Biochemist: The target is an MD-2-related lipid-recognition domain-containing protein from Tenebrionidae.

Target sequence: MFSKDATALVALLLVIFIRPSKACNGYTLKVNRVKNCIENSVIKVENGDASLDKDCNLILKGCLNFPKGFKTAKGKYVLKKAPMPPMDGELDFCDAVSGLDDPQIVNVAKMYNMPSKCPIPPGKACGDPNKKISISKFKNQLGIAAGTIDLKLDVDHDTGKTCIDINLTLSKARARG

Starting minibinder: SKLEKKKEKFKKYMGGGDFSFFFMFFKLLENLEDQGIDVNDFPFDEIDFENMTLEDWEKFLDDFFDFLEQ

Modelled complex:
Amino acid sequence: MFSKDATALVALLLVIFIRPSKACNGYTLKVNRVKNCIENSVIKVENGDASLDKDCNLILKGCLNFPKGFKTAKGKYVLKKAPMPPMDGELDFCDAVSGLDDPQIVNVAKMYNMPSKCPIPPGKACGDPNKKISISKFKNQLGIAAGTIDLKLDVDHDTGKTCIDINLTLSKARARG
Amino acid sequence: SKLEKKKEKFKKYMGGGDFSFFFMFFKLLENLEDQGIDVNDFPFDEIDFENMTLEDWEKFLDDFFDFLEQ
Repeated sequence: MFSKDATALVALLLVIFIRPSKACNGYTLKVNRVKNCIENSVIKVENGDASLDKDCNLILKGCLNFPKGFKTAKGKYVLKKAPMPPMDGELDFCDAVSGLDDPQIVNVAKMYNMPSKCPIPPGKACGDPNKKISISKFKNQLGIAAGTIDLKLDVDHDTGKTCIDINLTLSKARARG
Repeated sequence: SKLEKKKEKFKKYMGGGDFSFFFMFFKLLENLEDQGIDVNDFPFDEIDFENMTLEDWEKFLDDFFDFLEQ
């Protein structure tokens, strides 16, 4: 009893104490910063965070507070990821072609339980840990986004301005000799 | 830059939109999957993206678009 049960018990204890990495295909997501870069941002991020689990689900946390709402949202962004030069662009979040009808932006809105069409009424929308988005279909391409990403988003609204500054790191944990 | 010139190739496969390179790339992957193209035949897992120079990125994009066009 004890000799063969002891071997099985030791193996079981090793499995219990070897916690699986919270990593998709070896990649972990760390959010270094999510902050409002102006004092009266129309959209205020509160406790913004994100994670990537072992099943390659993206989970967004925190809340978006928009007490005035808005009807228009013309955004400019700057994305920095070494060794690339800074990449900038513009998009209208309320435009049917490039705005809230874009499947990627709709997915983000769903994760926060946010309205998907402008006008956006006054309110607050928070991340739901049960509304995960699977990125497992991209798990073999995650290296393309690996490294530290700095994203600054400036949005002009009918009700004021939004400024959000995001810094995150996607990195691969690896075994070491 | 050469990366900006490659935006036109991205637009060919994406079906529209004007996003940063990285958003465009993942949008491209989604559209290719919807078209039934298996991008996993390209050896993404053999590439050390975290240690790539700008020249390495330009080469990677050339190789990837050559893969898509064959």

Structural biologist: Every binding verdict here comes from scoring interfaces in predicted structures, with nothing measured.

Biochemist: What do the binder swaps L3->H and D45->E do in the first trial?

Structural biologist: Predicted affinity is about the same, so the starting design remains the reference, the design we build on. In the binder's loop, E45 gains a hydrogen bond to target N25 and packs against N140, but position 3 loses target M84. The effects may cancel.

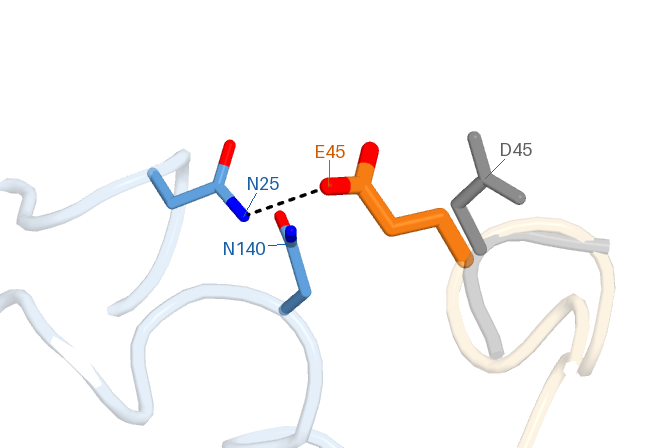
D45->E beside target N25 and N140, with the old side chain gray, the new one orange and target residues blue. Here and below, any dashes link polar atoms that lie close in one sampled model; the text counts only contacts that most of the models share.

Biochemist: What about K7->H, S20->V, T53->M and F60->V?

Structural biologist: That design is inferior by the score. Binder S20 had a backbone hydrogen bond to target Y77, and F60 lay against target I144. The variant cannot be placed reliably, so no new contacts explain the result.

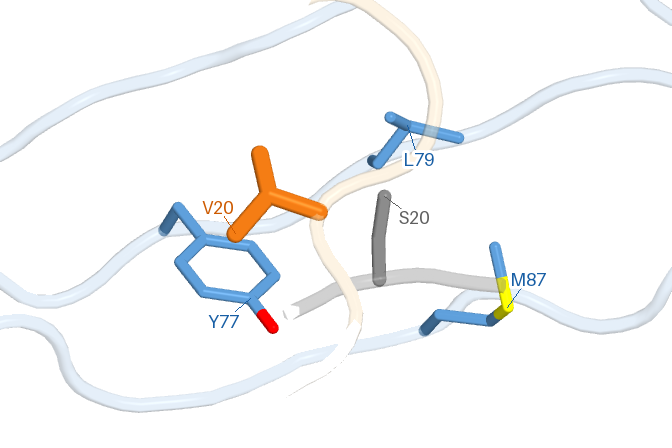
S20->V with target Y77, L79 and M87.

Biochemist: And E33->M, V39->I, D41->A and F67->W?

Structural biologist: Predicted affinity is higher, and this becomes the reference. M33 in helix 2 rests on target K137 and F138, and loop residue I39 on target Q141, where their predecessors only grazed the surface. Positions 41 and 67 make no lasting contact. Added nonpolar packing plausibly helps, though no swap is isolated.

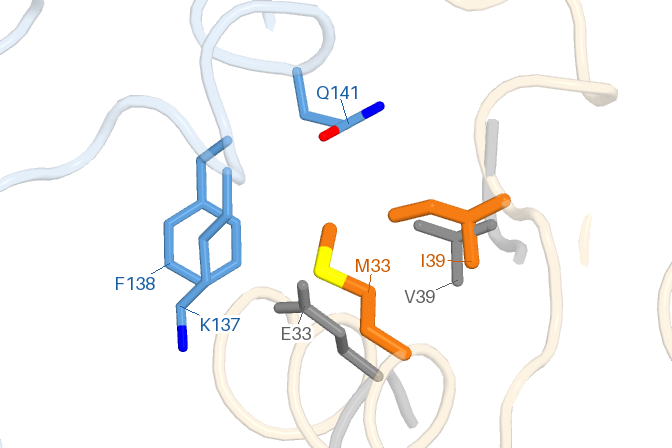
E33->M and V39->I with target K137, F138 and Q141.

Biochemist: How do M33->E and F44->M fare?

Structural biologist: By the model, binding is less likely. Glutamate gives up the packing against target K137 and F138, while M44 still reaches target Q141 and I144. That points toward position 33, although losing the ring at 44 may also matter.

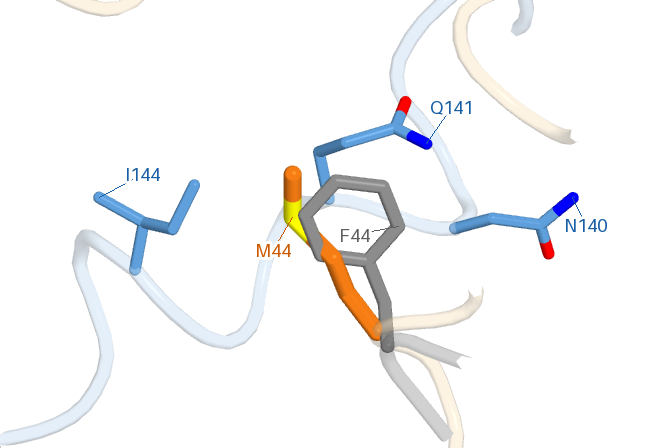
F44->M with target N140, Q141 and I144.

Biochemist: What comes of F25->I and L54->Y?

Structural biologist: The score is essentially level, and the reference stays. I25 keeps the contact with target I144, suggesting a ring is dispensable there. Y54 in helix 3 meets target M84 and P85 more fully than leucine, without net benefit.

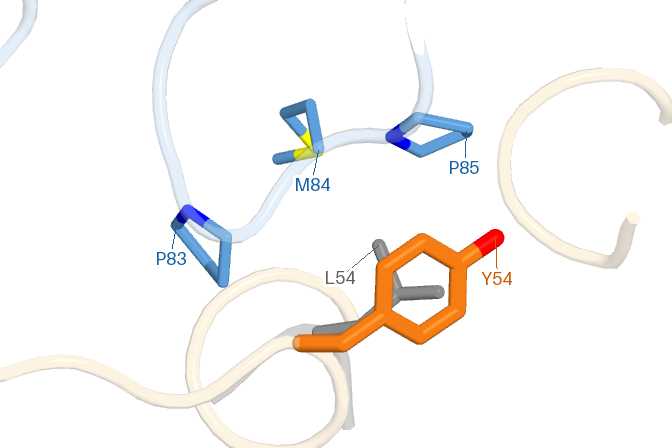
L54->Y with target P83, M84 and P85.

Biochemist: And N40->Y with F44->L, in the loop?

Structural biologist: Predicted affinity is far lower. Y40 keeps a hydrogen bond to target Q141 but trades the one to N140 for the K137 backbone. The smaller L44 retains target Q141 and loses I144. Either change could loosen the loop's fit.

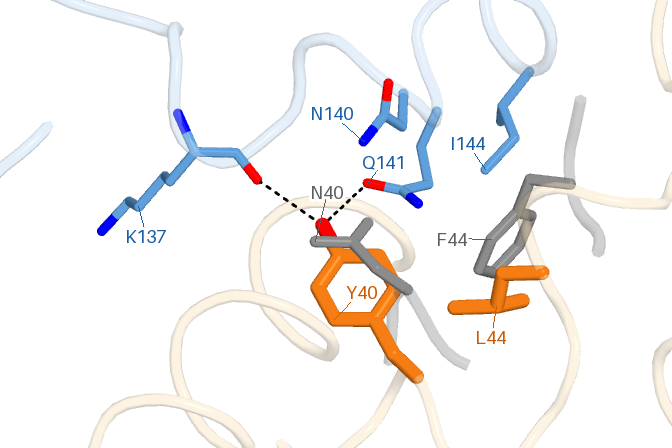
N40->Y and F44->L with target K137, N140, Q141 and I144.

Biochemist: What about N40->P and F44->S?

Structural biologist: This pair is far inferior by the score. Neither position holds a stable target contact, and the binder shifts. Proline lacks asparagine's hydrogen-bonding amide, and serine cannot supply phenylalanine's nonpolar surface, so the loop probably loses its anchors.

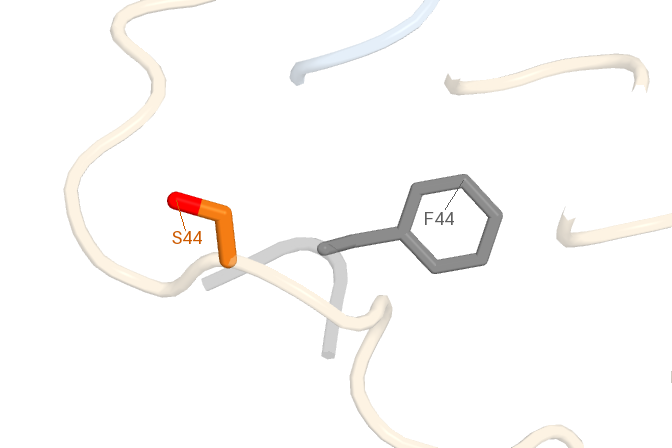
F44->S, with the old binder overlaid on the new pose and no target residue near enough to draw.

Biochemist: How does the trial of S20->F, F25->L, I39->S and D45->S go?

Structural biologist: It is less likely to bind, by the model. F20 packs against target Y77, L151 and L153 but loses the backbone hydrogen bond to Y77. S39 only brushes target Q141, while positions 25 and 45 keep similar contacts. The losses apparently outweigh the added hydrophobic packing.

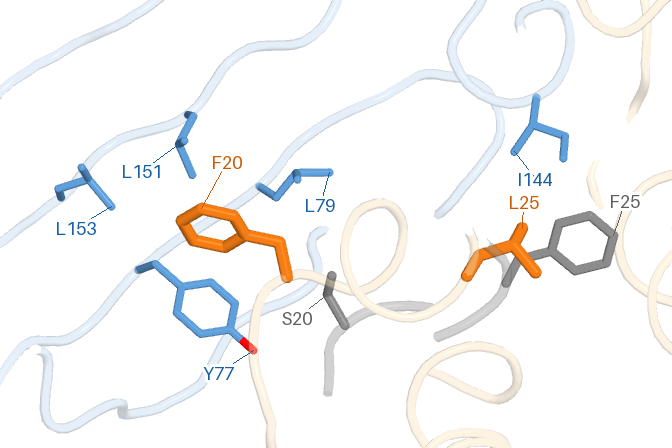
S20->F and F25->L with target Y77, L79, I144, L151 and L153.

Biochemist: And F22->I with F49->E?

Structural biologist: Predicted affinity falls sharply. F22 in helix 2 spans target K81, M84, M87 and I144, whereas isoleucine keeps only K81. E49 leaves target G143 and I144 for A146 and a hydrogen bond to Y27, probably poor compensation for the lost aromatic packing.

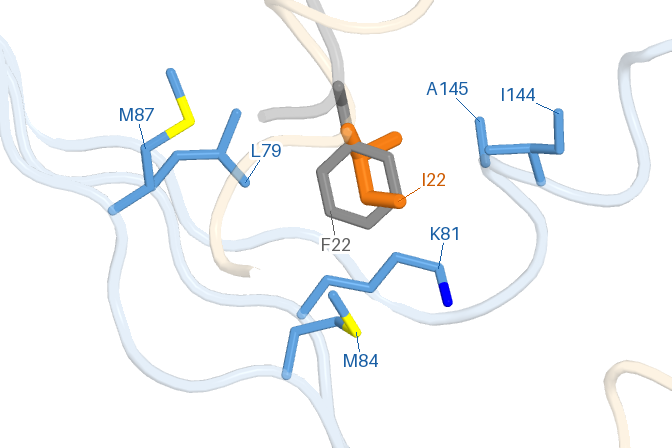
F22->I with target K81, M84, M87 and I144.

Biochemist: What happens with F22->M and F26->W?

Structural biologist: The result is inferior by the score. M22 retains only target M87. W26 keeps target F138 and I144 but exchanges A145 for Q141. Both stay hydrophobic, so shape seems to matter too.

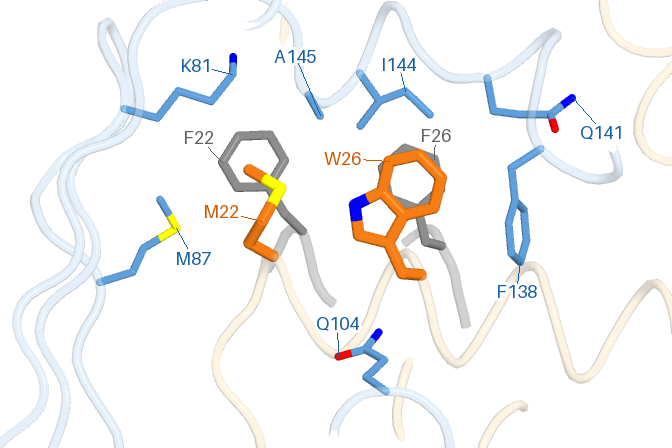
F26->W and F22->M with target M87, F138, Q141, I144 and A145.

Biochemist: And F26->R with E30->D?

Structural biologist: The model makes binding less likely. R26 forms a salt bridge with target D102 and keeps F138, but loses I144 and A145. The shorter D30 preserves the salt bridge to target K137 without packing against it. A new charge pair seemingly cannot replace those contacts.

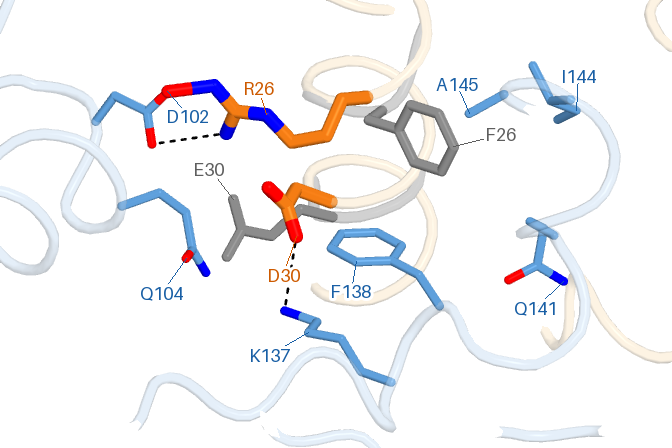
F26->R and E30->D with target D102, K137, F138, I144 and A145.

Biochemist: What do F26->M and F49->I give?

Structural biologist: Much lower predicted affinity. Both original rings lean on target I144, so removing them together may undermine that patch, but the new pose is too uncertain to confirm it.

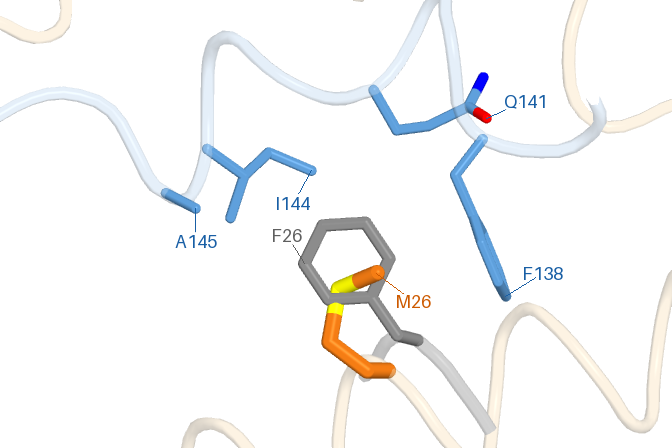
F26->M with target F138, Q141, I144 and A145.

Biochemist: How about S20->G and M33->E?

Structural biologist: By the score, that is inferior. G20 keeps the backbone hydrogen bond to target Y77 but no longer packs there, and E33 again surrenders the packing on target K137 and F138. This fits a useful role for methionine, although both reversals come with another swap.

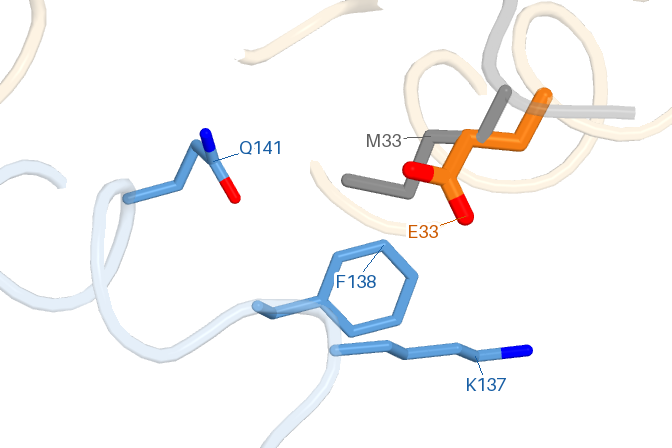
M33->E with target K137, F138 and Q141.

Biochemist: And F22->Y with D45->E?

Structural biologist: This design is superior by the score and becomes the reference. Tyrosine keeps the ring's contacts with target K81, M84, M87 and I144, and adds a hydrogen bond to K81. The longer E45 again reaches target N25 and N140. It brought no net gain alongside L3->H, but either swap could contribute here.

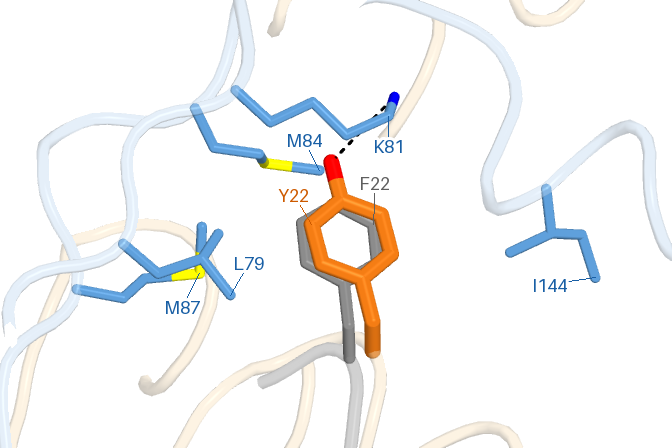
F22->Y with target K81, M84, M87 and I144.

Biochemist: What about S20->F, Y22->D, I39->T and E50->Y?

Structural biologist: Binding is far less likely, by the model. D22 makes a salt bridge with target K81 but abandons M84, M87 and I144, and T39 scarcely reaches target Q141. F20 gains packing on target Y77 and L79, and Y50 on target G147 and S171, apparently too little to compensate.

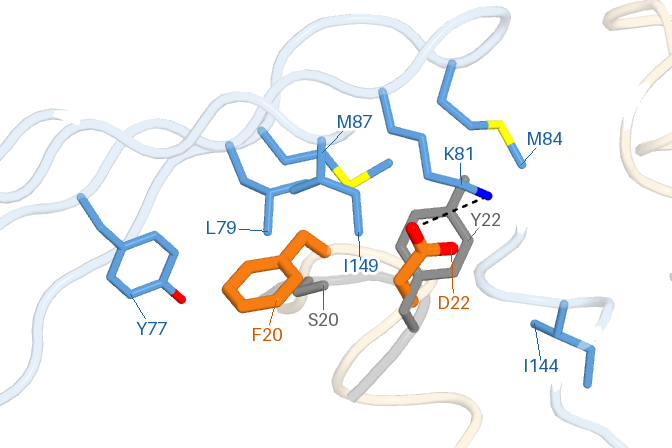
Y22->D and S20->F with target Y77, L79, K81, M84, M87 and I144.

Biochemist: And F21->Q with E50->D?

Structural biologist: Predicted affinity is far lower. Polar Q21 loses the ring's contact with target M84, and the shorter D50 only skims target A146, where glutamate packed. Either loss could be responsible.

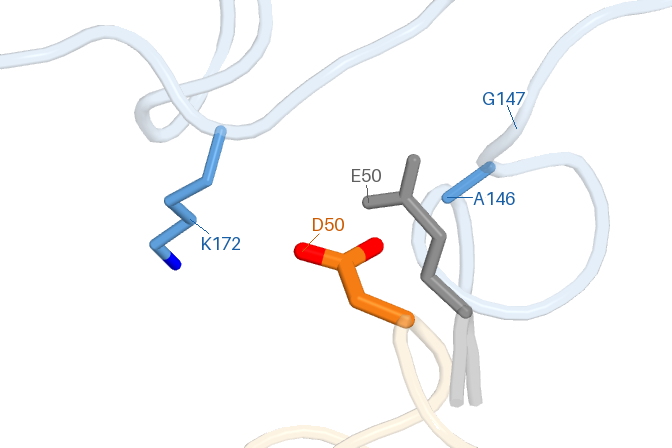
E50->D with target A146, G147 and K172.

Biochemist: How do K6->E and G15->K fare, in helix 1?

Structural biologist: The model rates binding more likely, so both enter the reference. Direct contacts explain little: position 6 still has no stable partner, and K15 merely grazes target P85. Elsewhere, binder F19 gains target Y77 and L79, while binder D18 and F26 lose contacts. Replacing glycine might steady the helix, but that is conjecture.

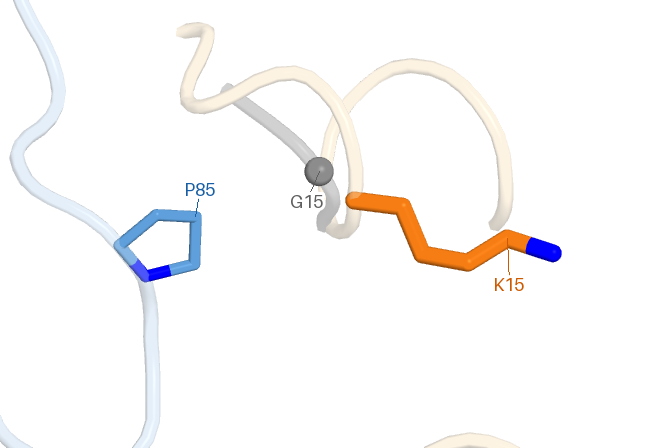
G15->K with target P85.

Biochemist: And L29->Y with E50->D?

Structural biologist: That is far inferior by the score. Y29 keeps target Q141 and adds I144, but D50 loses its packing on target A146 and S171. Binder Y22 also loses target M84 and its hydrogen bond to K81, and binder G17 its backbone bond to target D88. E50->D appears in two large drops, which is suggestive, though it never comes alone.

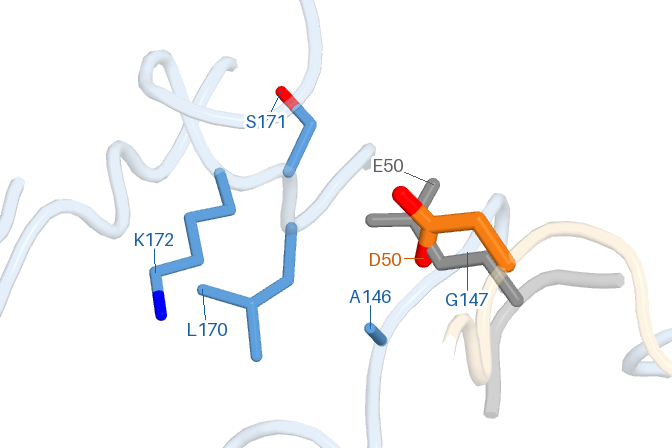
E50->D with target A146, G147, L170, S171 and K172.

Biochemist: Which design is best overall?

Structural biologist: The one carrying K6->E, G15->K, F22->Y, E33->M, V39->I, D41->A, D45->E and F67->W. Its predicted affinity is far higher than the starting design's, and its interface is modelled confidently.

Final sequence: SKLEKEKEKFKKYMKGGDFSFYFMFFKLLENLMDQGIDINAFPFEEIDFENMTLEDWEKFLDDFFDWLEQ

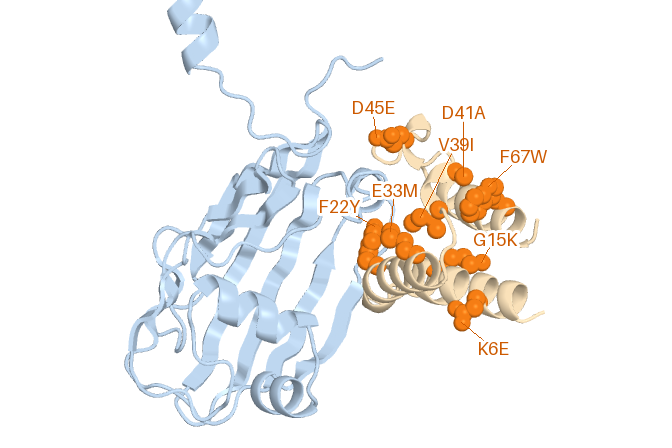
The final complex, with the target pale blue, the binder pale orange and changed side chains as orange spheres.

Biochemist: What does this target want from a binder?

Structural biologist: The predictions favor aromatic rings at binder positions 22, 26, 44 and 49 around target I144, with F21 and W57 against target M84. Tyrosine suits 22, where it also bonds to target K81, while 25 appears to tolerate isoleucine. M33 and I39 extend the packing over target K137, F138 and Q141.

Around that core, they favor binder E30 for its salt bridge, N40 and E45 for hydrogen bonds, and glutamate's reach at 50. Because the swaps come in groups, these preferences are inferred. The predictions argue against shrinking or charging the rings at 22, 26, 44 and 49, shortening E50, or trading established hydrophobic packing for a new salt bridge.